A histidine sits on a loop of the target, a multi-ubiquitin domain-containing protein from Burkholderiaceae, at one end of a long helical surface rich in leucine and glutamate. Our 63-residue minibinder lays two helices along that surface and reaches the histidine with the first. Nothing here comes from experiment: the structures and the effects on binding are all computational predictions.

Target sequence: MRDANFDEQADRQAAPDGGHGGNPLAPNSLGSDLAQALRKVEEAEGEIAKGEADLDEAIHELEELEHSHPVRIVVNTKQVEMPHNRASGLAIKERAIAVGVNIKLDFVLFAELGDGRQEVVKDDQIIHLHSEQRFEAIDNDDHS

Starting binder: SNAKRVMRIEDKMMYNISNLIDALYALKAAKGDEKAEKRIRKRIRSIVRKLYALLEEYAAALA

This is the structural model for those sequences.
Amino acid sequence: MRDANFDEQADRQAAPDGGHGGNPLAPNSLGSDLAQALRKVEEAEGEIAKGEADLDEAIHELEELEHSHPVRIVVNTKQVEMPHNRASGLAIKERAIAVGVNIKLDFVLFAELGDGRQEVVKDDQIIHLHSEQRFEAIDNDDHS
Amino acid sequence: SNAKRVMRIEDKMMYNISNLIDALYALKAAKGDEKAEKRIRKRIRSIVRKLYALLEEYAAALA
Repeated sequence: MRDANFDEQADRQAAPDGGHGGNPLAPNSLGSDLAQALRKVEEAEGEIAKGEADLDEAIHELEELEHSHPVRIVVNTKQVEMPHNRASGLAIKERAIAVGVNIKLDFVLFAELGDGRQEVVKDDQIIHLHSEQRFEAIDNDDHS
Repeated sequence: SNAKRVMRIEDKMMYNISNLIDALYALKAAKGDEKAEKRIRKRIRSIVRKLYALLEEYAAALA
């Protein structure tokens, strides 16, 4: 078949980072934070006596990334900055509301699986978040 | 279409970050053992190189 190209990863999305008013965190904060930690690992490799402090600092930064880093997800087509890479479904909805997504807390949250399928995220379910992960919050009939 | 790619890259980054943390702790424990330190430092550099390659893939996937 002739899906030869998709080179137009044209996700030349509207938003390069410049100039938008609500820039709570730099784009790619996981990437920039990891790059910083890697530089500290390399600095620690340079001198043994000086490297002990740099090594401890690098380990601390890597452990923080392993457990928590900010991520920017998408809820109902709007970007939502989450302060941590783990959150409950309720926390996702609360944060989406705070940044102006037009939903209510009793909406049902679905995570998109990337193959067109969706999975319900319960309010008390803690899930791991990835950058640009997509969710949909949809009004639930039983809340009437 | 990029969301799955980004997710896989982030998962690989986390796996390698965990390996790097383990190697850094092993380096601390090997203090004074020059042979062990040299071997662990080589492993650390290998993991760091993998992570830099993943960072390039990540930047491309997010652009």

In the starting model, binder M7, E10 and D11 gather around that histidine, target H130, with E10 also holding target S131. Binder M13 and M14 rest on target L30, while I17, L20, I21 and L24 of the binder follow a hydrophobic strip that includes target L34, L55, I59 and L62. The second helix covers target G31, A35 and L38, and polar side chains from both helices meet the acidic margins.

Each mutant is made from the incumbent, the best design so far. Substitutions always refer to binder residues.

## Mutant 1: positions 25 and 52

With Y25→K and Y52→R, modelled binding to the target holds steady. The tyrosines hydrogen-bond to target E63 and E42, respectively, and their replacements form salt bridges with the same glutamates while still leaning on target I59 and L38. Binder I21, meanwhile, loses touch with target E66. It looks like an even exchange of polar interactions, and the starting design remains the incumbent.

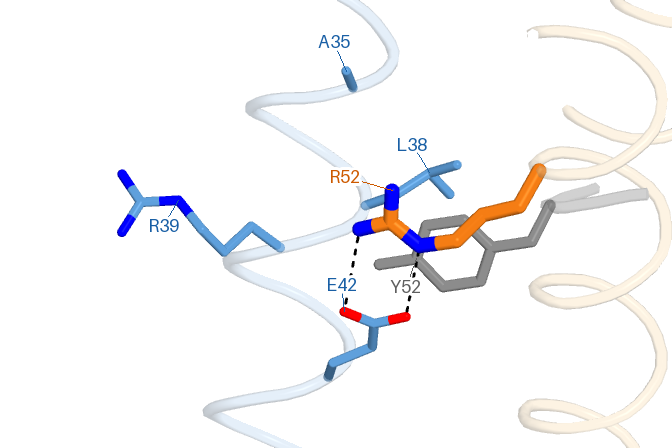
Y52→R beside target L38, R39 and E42, with the old side chain in gray, the new one in orange and target residues in blue. In every panel, a dashed line is a polar contact in that particular model; only those that persist from model to model count as bonds in the text.

## Mutant 2: positions 28 and 45

Applied to the incumbent, K28→A with R45→K is predicted to disfavor binding. Binder K28 normally lies against target L55 and pairs with target D56, while binder R45 pairs with target E45. The mutant cannot be placed reliably, so its contacts are unknown. Alanine has neither the reach nor the charge of lysine, a plausible cause, although the two substitutions are not separated. Neither is kept.

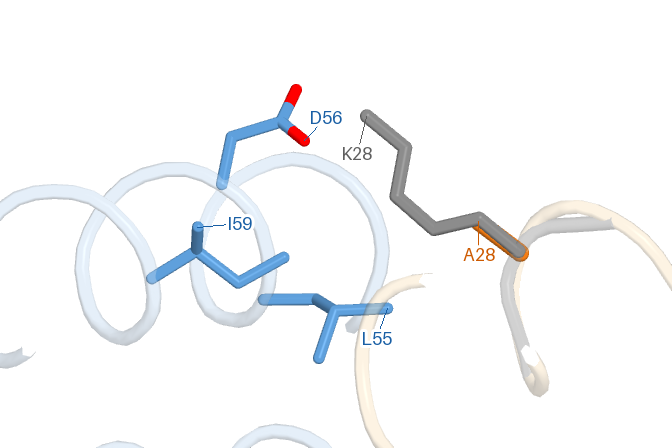
K28→A near target L55, D56 and I59, with the mutant laid onto the earlier pose.

## Mutant 3: positions 14 and 17

For predicted binding, M14→V with I17→M is neutral. The binder takes a different pose, in which position 14 keeps target H69 but trades target L30 for N85. Position 17 keeps target L62 and moves from target L34 to L65 and E66. The new packing seems to be worth about as much as the old, and the incumbent stays.

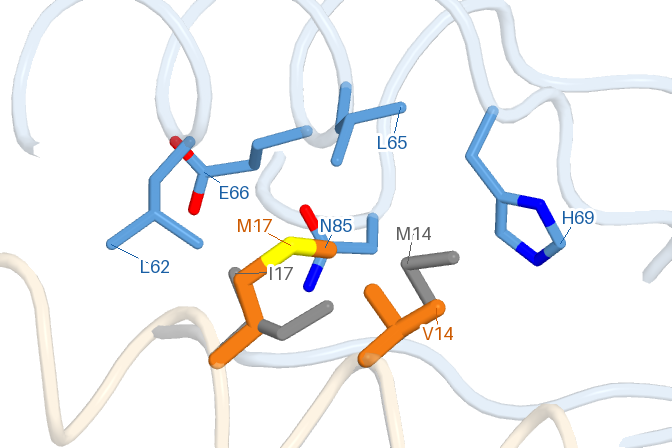
M14→V and I17→M among target L62, L65, E66, H69 and N85, with the old binder laid onto the new pose.

## Mutant 4: positions 13, 21 and 41

The combination of M13→F, I21→V and R41→T is predicted to weaken binding. In the incumbent, M13 touches target L30, I21 nestles among target L62, E63 and E66, and R41 forms a salt bridge with target E45. No dependable arrangement emerges for the mutant. Added bulk at 13, a missing carbon at 21 or the lost charge at 41 could each be responsible, and all are discarded.

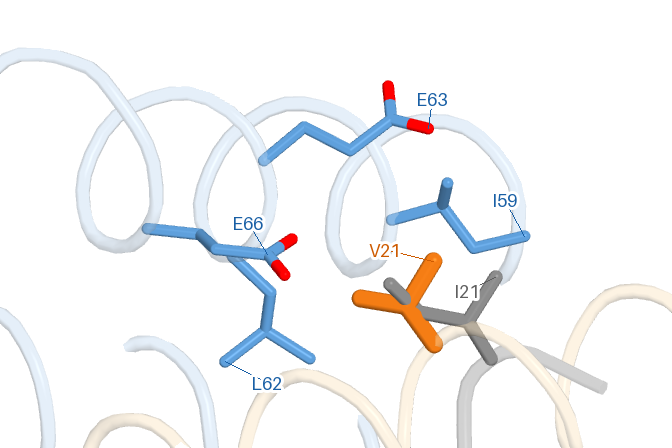
I21→V beside target I59, L62, E63 and E66.

## Mutant 5: positions 15 and 48

Computationally, the binder carrying Y15→K and V48→R binds more favorably than the incumbent. Position 15 has no persistent contact before or after. At 48, a valine resting on target L38 gives way to an arginine that bridges target E42 and E45. Its neighbors on the binder yield ground: R41 and R45 lose contacts with target E45, and Y52 loses its hydrogen bond to target E42.

A positive charge placed between the glutamates is the likelier source of the gain, though K15 may contribute. Both substitutions go forward in the new incumbent.

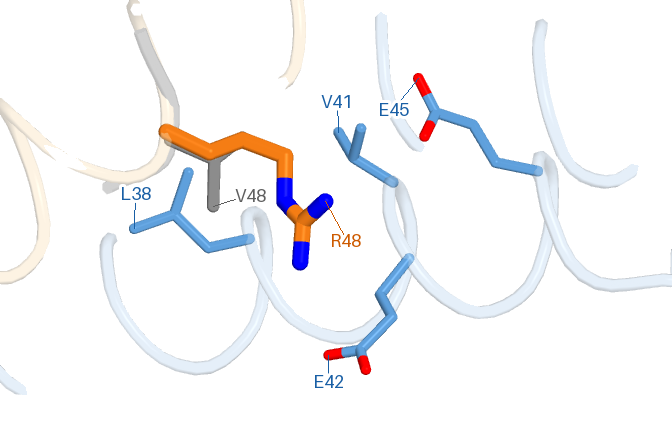
V48→R with target L38, V41, E42 and E45.

## Mutant 6: positions 7 and 48

With M7→E and R48→V, modelled binding drops. Glutamate at 7 preserves the methionine's contact with target H130 and adds a hydrogen bond to it. The restored valine gives up the salt bridges to target E42 and E45 and finds no lasting partner. That points toward the loss of arginine as the cost, without isolating it, and the incumbent is retained.

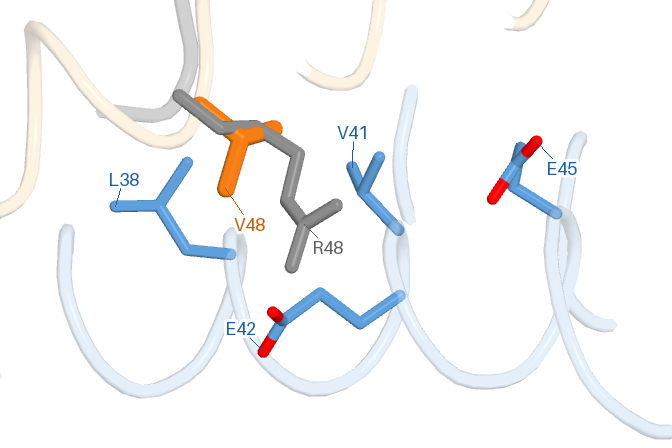
R48→V with target L38, V41, E42 and E45.

## Mutant 7: positions 4 and 55

Introduced into the incumbent, K4→R with L55→Y strongly disfavors predicted binding. Binder K4 only grazes target G114, whereas binder L55 fits against target G31, L34 and A35. The mutant has no trustworthy pose. Glycine and alanine let a neighboring helix approach closely, so I suspect tyrosine is too large here, though the substitution at 4 cannot be excluded. Both are dropped.

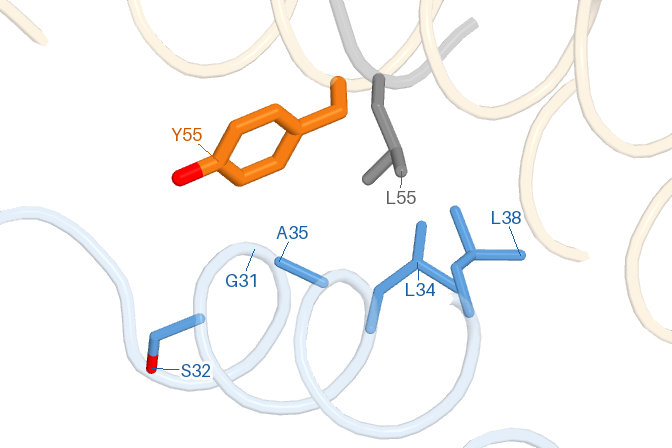
L55→Y facing target G31, L34, A35 and L38.

## Mutant 8: positions 3, 21 and 25

For computed binding, the set A3→G, I21→V and Y25→F is highly detrimental. The resulting complex is too uncertain to read, so we must reason from the incumbent. Binder A3 hardly reaches target E132, but glycine could loosen the helix. Valine offers less surface to target L62, E63 and E66, and phenylalanine lacks the hydroxyl that bonds to target E63. These losses may add up, and none of the substitutions is kept.

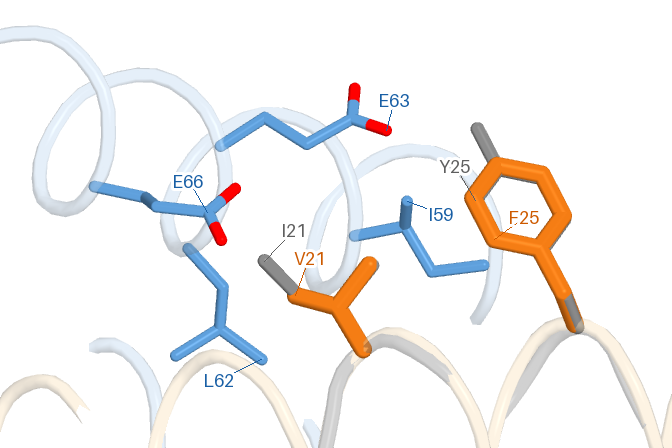
I21→V and Y25→F near target I59, L62, E63 and E66, with the mutant laid onto the earlier pose.

## Mutant 9: positions 3, 21 and 55

Together, A3→I, I21→Q and L55→F are predicted to weaken binding greatly. Again the binder has no reliable placement. Position 3 is peripheral in the incumbent, but glutamine would put a polar amide where isoleucine covers target L62, and phenylalanine would bring a rigid ring against target G31 and A35. Either could upset the packing, and the incumbent stands.

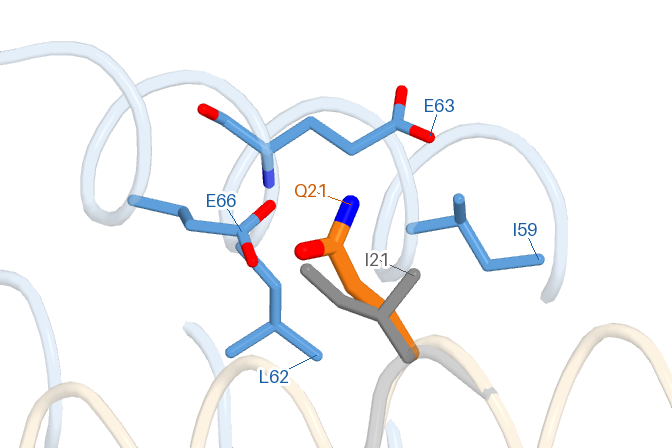
I21→Q near target I59, L62, E63 and E66, with the mutant laid onto the earlier pose.

## Mutant 10: position 58

Computationally, the binder carrying Y58→R binds more favorably than the incumbent. Tyrosine lies on target L30 and G31 and hydrogen-bonds to target S131. Arginine keeps the contact with target L30 and the bond to S131, as suits a side chain with an aliphatic stem and a polar tip. The contacts alone do not explain the gain, though a positive charge may help against so acidic a target. This mutant becomes the incumbent.

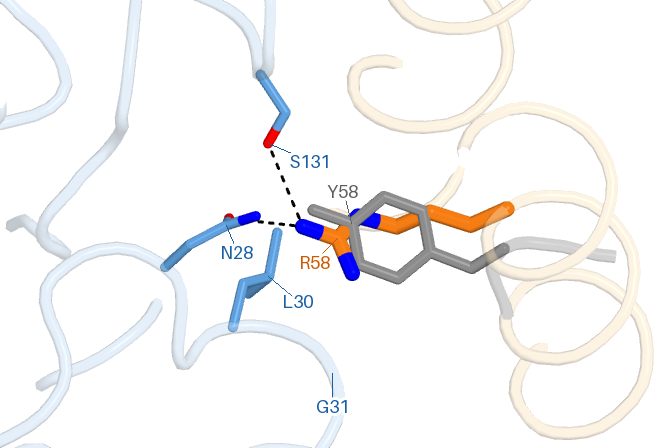
Y58→R with target N28, L30, G31 and S131.

## Mutant 11: position 44

With I44→V, modelled binding stays about level. Both side chains rest against target E45, which suggests that the extra carbon of isoleucine does little at this spot. The incumbent carries on with I44.

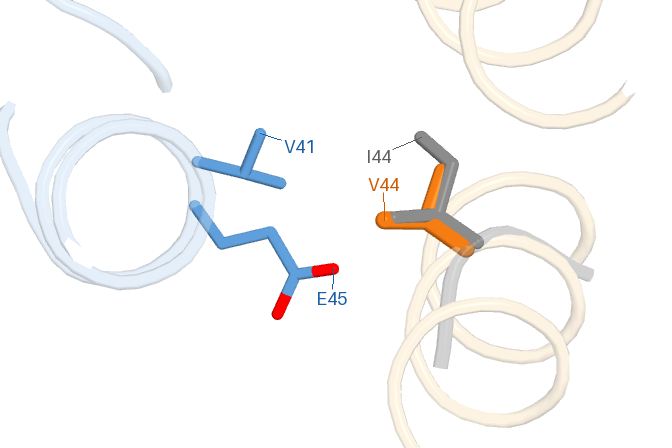
I44→V beside target V41 and E45.

## Mutant 12: position 13

Applied to the incumbent, M13→F sharply disfavors predicted binding. Methionine lies against target L30, and with phenylalanine no convincing complex is found. A flexible, unbranched chain can presumably settle into a space that a ring cannot. Because the substitution stands alone here, it may also account for the result in mutant 4. Methionine stays.

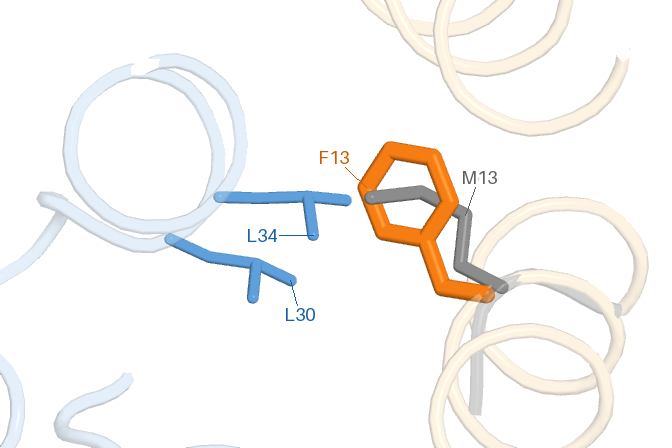
M13→F near target L30 and L34, with the mutant laid onto the earlier pose.

## Mutant 13: position 24

For predicted binding, L24→D is detrimental. Leucine sits in a hydrophobic cluster with target V41, L55 and I59. Aspartate retains only the contact with target I59, and the binder adopts a different pose. Burying a carboxylate among aliphatic side chains is usually expensive, and that is the probable penalty here. The leucine is retained.

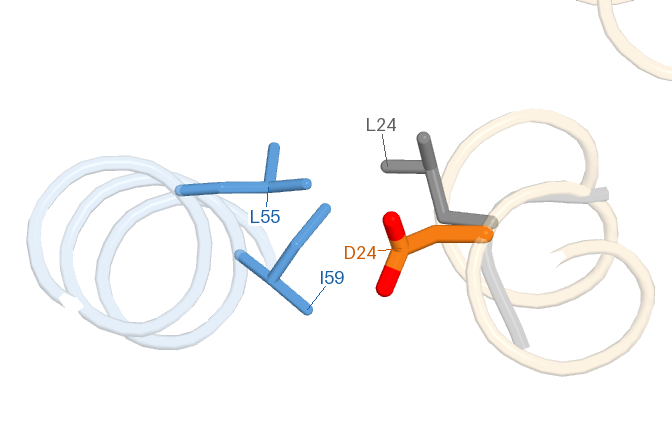
L24→D beside target L55 and I59, with the old binder laid onto the new pose.

## Mutant 14: positions 20 and 25

The pair L20→I and Y25→F is predicted to weaken binding. Where leucine packs against target L62, isoleucine merely brushes target L38 and L62. Phenylalanine stays on target I59 but loses both the packing and the hydrogen bond with target E63. Since the lysine in mutant 1 keeps that glutamate engaged and is tolerated, a polar partner for it may matter, although the altered branching at 20 could equally be at fault. Neither goes forward.

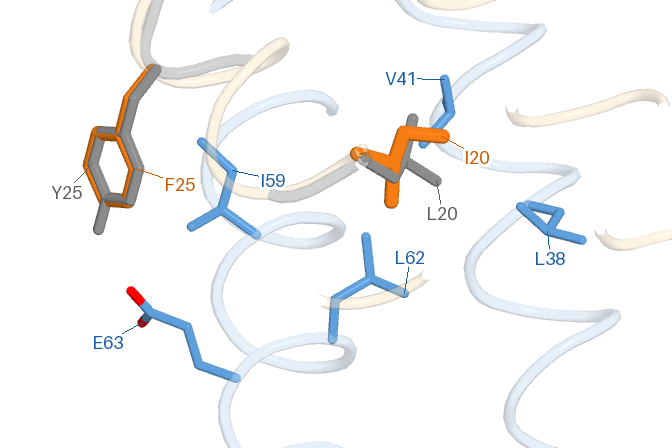
L20→I and Y25→F with target L38, V41, I59, L62 and E63.

## Mutant 15: positions 18 and 44

Computationally, the binder carrying S18→N and I44→T binds less favorably than the incumbent. Asparagine preserves serine's hydrogen bond to target E66 and adds packing there, and binder S1 picks up target G114. Threonine, however, no longer holds against target E45. Valine is similar in size and tolerated at 44, so polarity may be the trouble, but the asparagine is not cleared. The incumbent is unchanged.

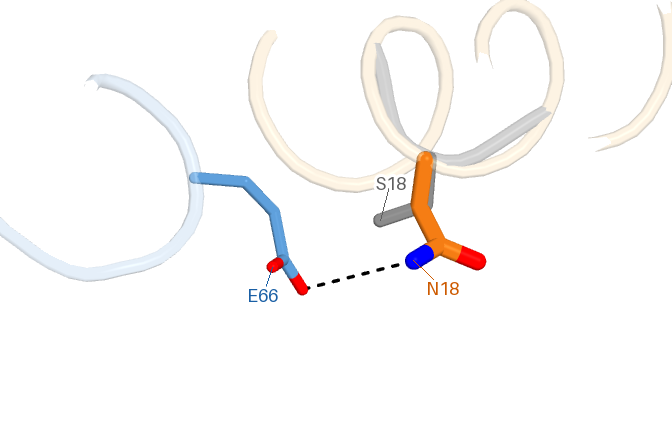
S18→N beside target E66, with the old binder laid onto the new pose.

## Mutant 16: positions 24, 58 and 62

With L24→F, R58→F and L62→H, modelled binding falls. The ring at 24 keeps target L55 and I59 but misses target V41. Position 58 lets go of target L30 and S131, and position 62 leaves target E132, its partner in the incumbent. The pose also shifts, bringing binder M7 and D11 onto target S131 while binder M7 and E10 lose their packing on target H130. With so much moving, no single substitution can be blamed, and all are set aside.

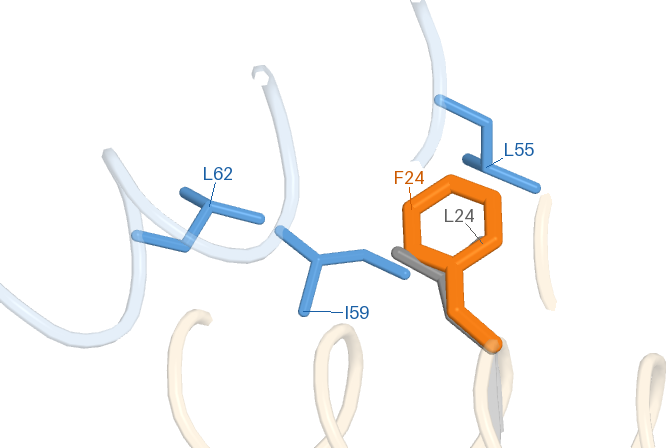
L24→F near target L55, I59 and L62, with the old binder laid onto the new pose.

## Mutant 17: position 28

Made in the incumbent, K28→H strongly disfavors computed binding. Lysine runs its stem along target L55 and ends in a salt bridge with target D56. Histidine, shorter and mostly uncharged, does neither and only skims target E52. Together with the alanine in mutant 2, this suggests that the position needs length and positive charge. Lysine remains.

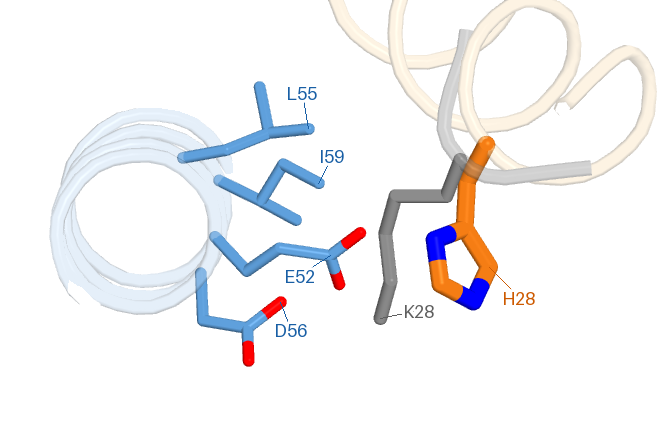
K28→H with target E52, L55, D56 and I59.

## Mutant 18: position 11

For predicted binding, D11→E is detrimental. Aspartate hydrogen-bonds to target H130, whereas glutamate makes no consistent contact. The charge is the same, so the likely issue is geometry, with the added methylene carrying the carboxylate out of position. The incumbent keeps its aspartate.

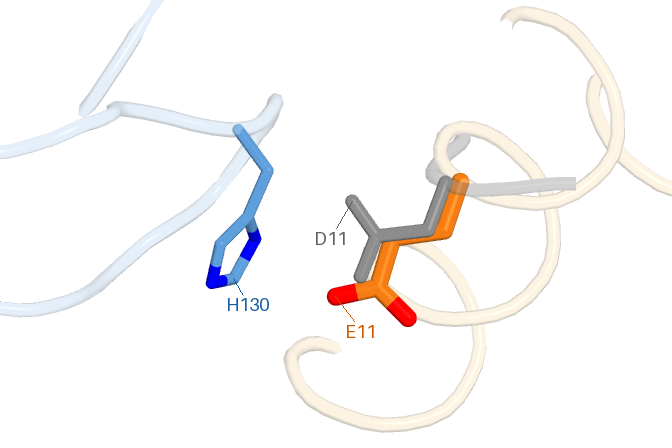
D11→E beside target H130.

## Mutant 19: positions 7, 14 and 44

The combination of M7→E, M14→F and I44→V is predicted to strengthen binding greatly. Phenylalanine at 14 retains methionine's contacts with target L30 and H69, extends to target L65, E66 and N85, and makes a backbone hydrogen bond with that asparagine. Position 7 moves from target H130 to S131, and valine stays on target E45. Nearby, binder D11 gains hydrogen bonds to the side chain and backbone of target S131, while binder V6 and E10 give up contacts with that loop.

A ring filling a roomy pocket is the most appealing explanation, especially as I44→V alone is neutral. Still, F14 is not separated from E7 or from the rearrangement at the loop. All three substitutions are carried forward.

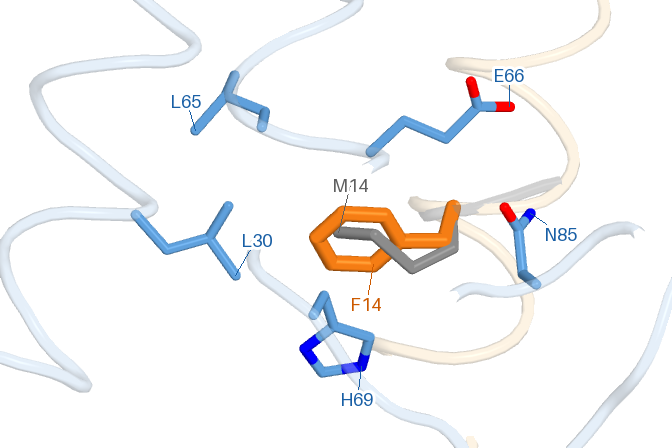
M14→F among target L30, L65, E66, H69 and N85, with the old binder laid onto the new pose.

## The resulting design

Mutant 19 is the best design overall, with a confidently modelled interface and predicted binding far better than that of the start. It carries M7→E, M14→F, Y15→K, I44→V, V48→R and Y58→R.

Final binder: SNAKRVERIEDKMFKNISNLIDALYALKAAKGDEKAEKRIRKRVRSIRRKLYALLEERAAALA

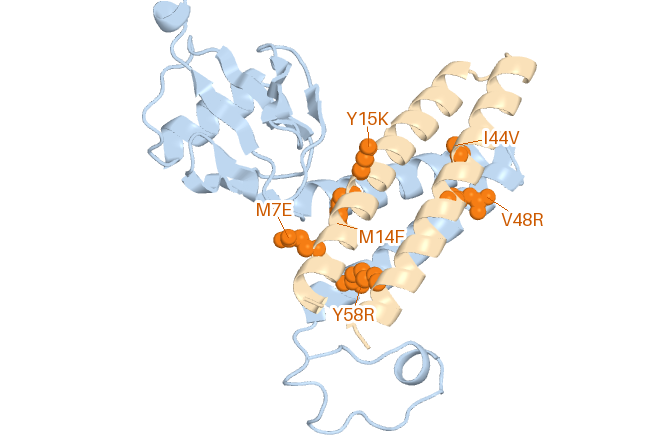
The whole final complex, with the target in pale blue, the binder in pale orange and the side chains that differ from the start as orange spheres.

## What this target wants

The predictions favor a closely fitted hydrophobic center. On the binder, that means flexible methionine at 13 against target L30 and leucine at 24 among target V41, L55 and I59. Binder L20, I21 and L55 also seem worth preserving, although they are only changed alongside other residues. The promising place for an aromatic ring is binder position 14, between target L30, L65, H69 and N85.

Along the margins, the models favor long, positive binder side chains: K28 for target D56, R48 between target E42 and E45, and R58 over target L30, where it finally bonds to the backbone of target P27. Binder position 25 appears to want a side chain that can both cover target I59 and bond to target E63. At target H130 and S131, the short aspartate at binder position 11 is preferred.

The predictions argue against phenylalanine at binder position 13, an acid at 24, a short or uncharged residue at 28 and a longer acid at 11. Less certainly, they also discourage a polar residue at binder position 44 and aromatic bulk at 55, where the binder passes close to target G31 and A35.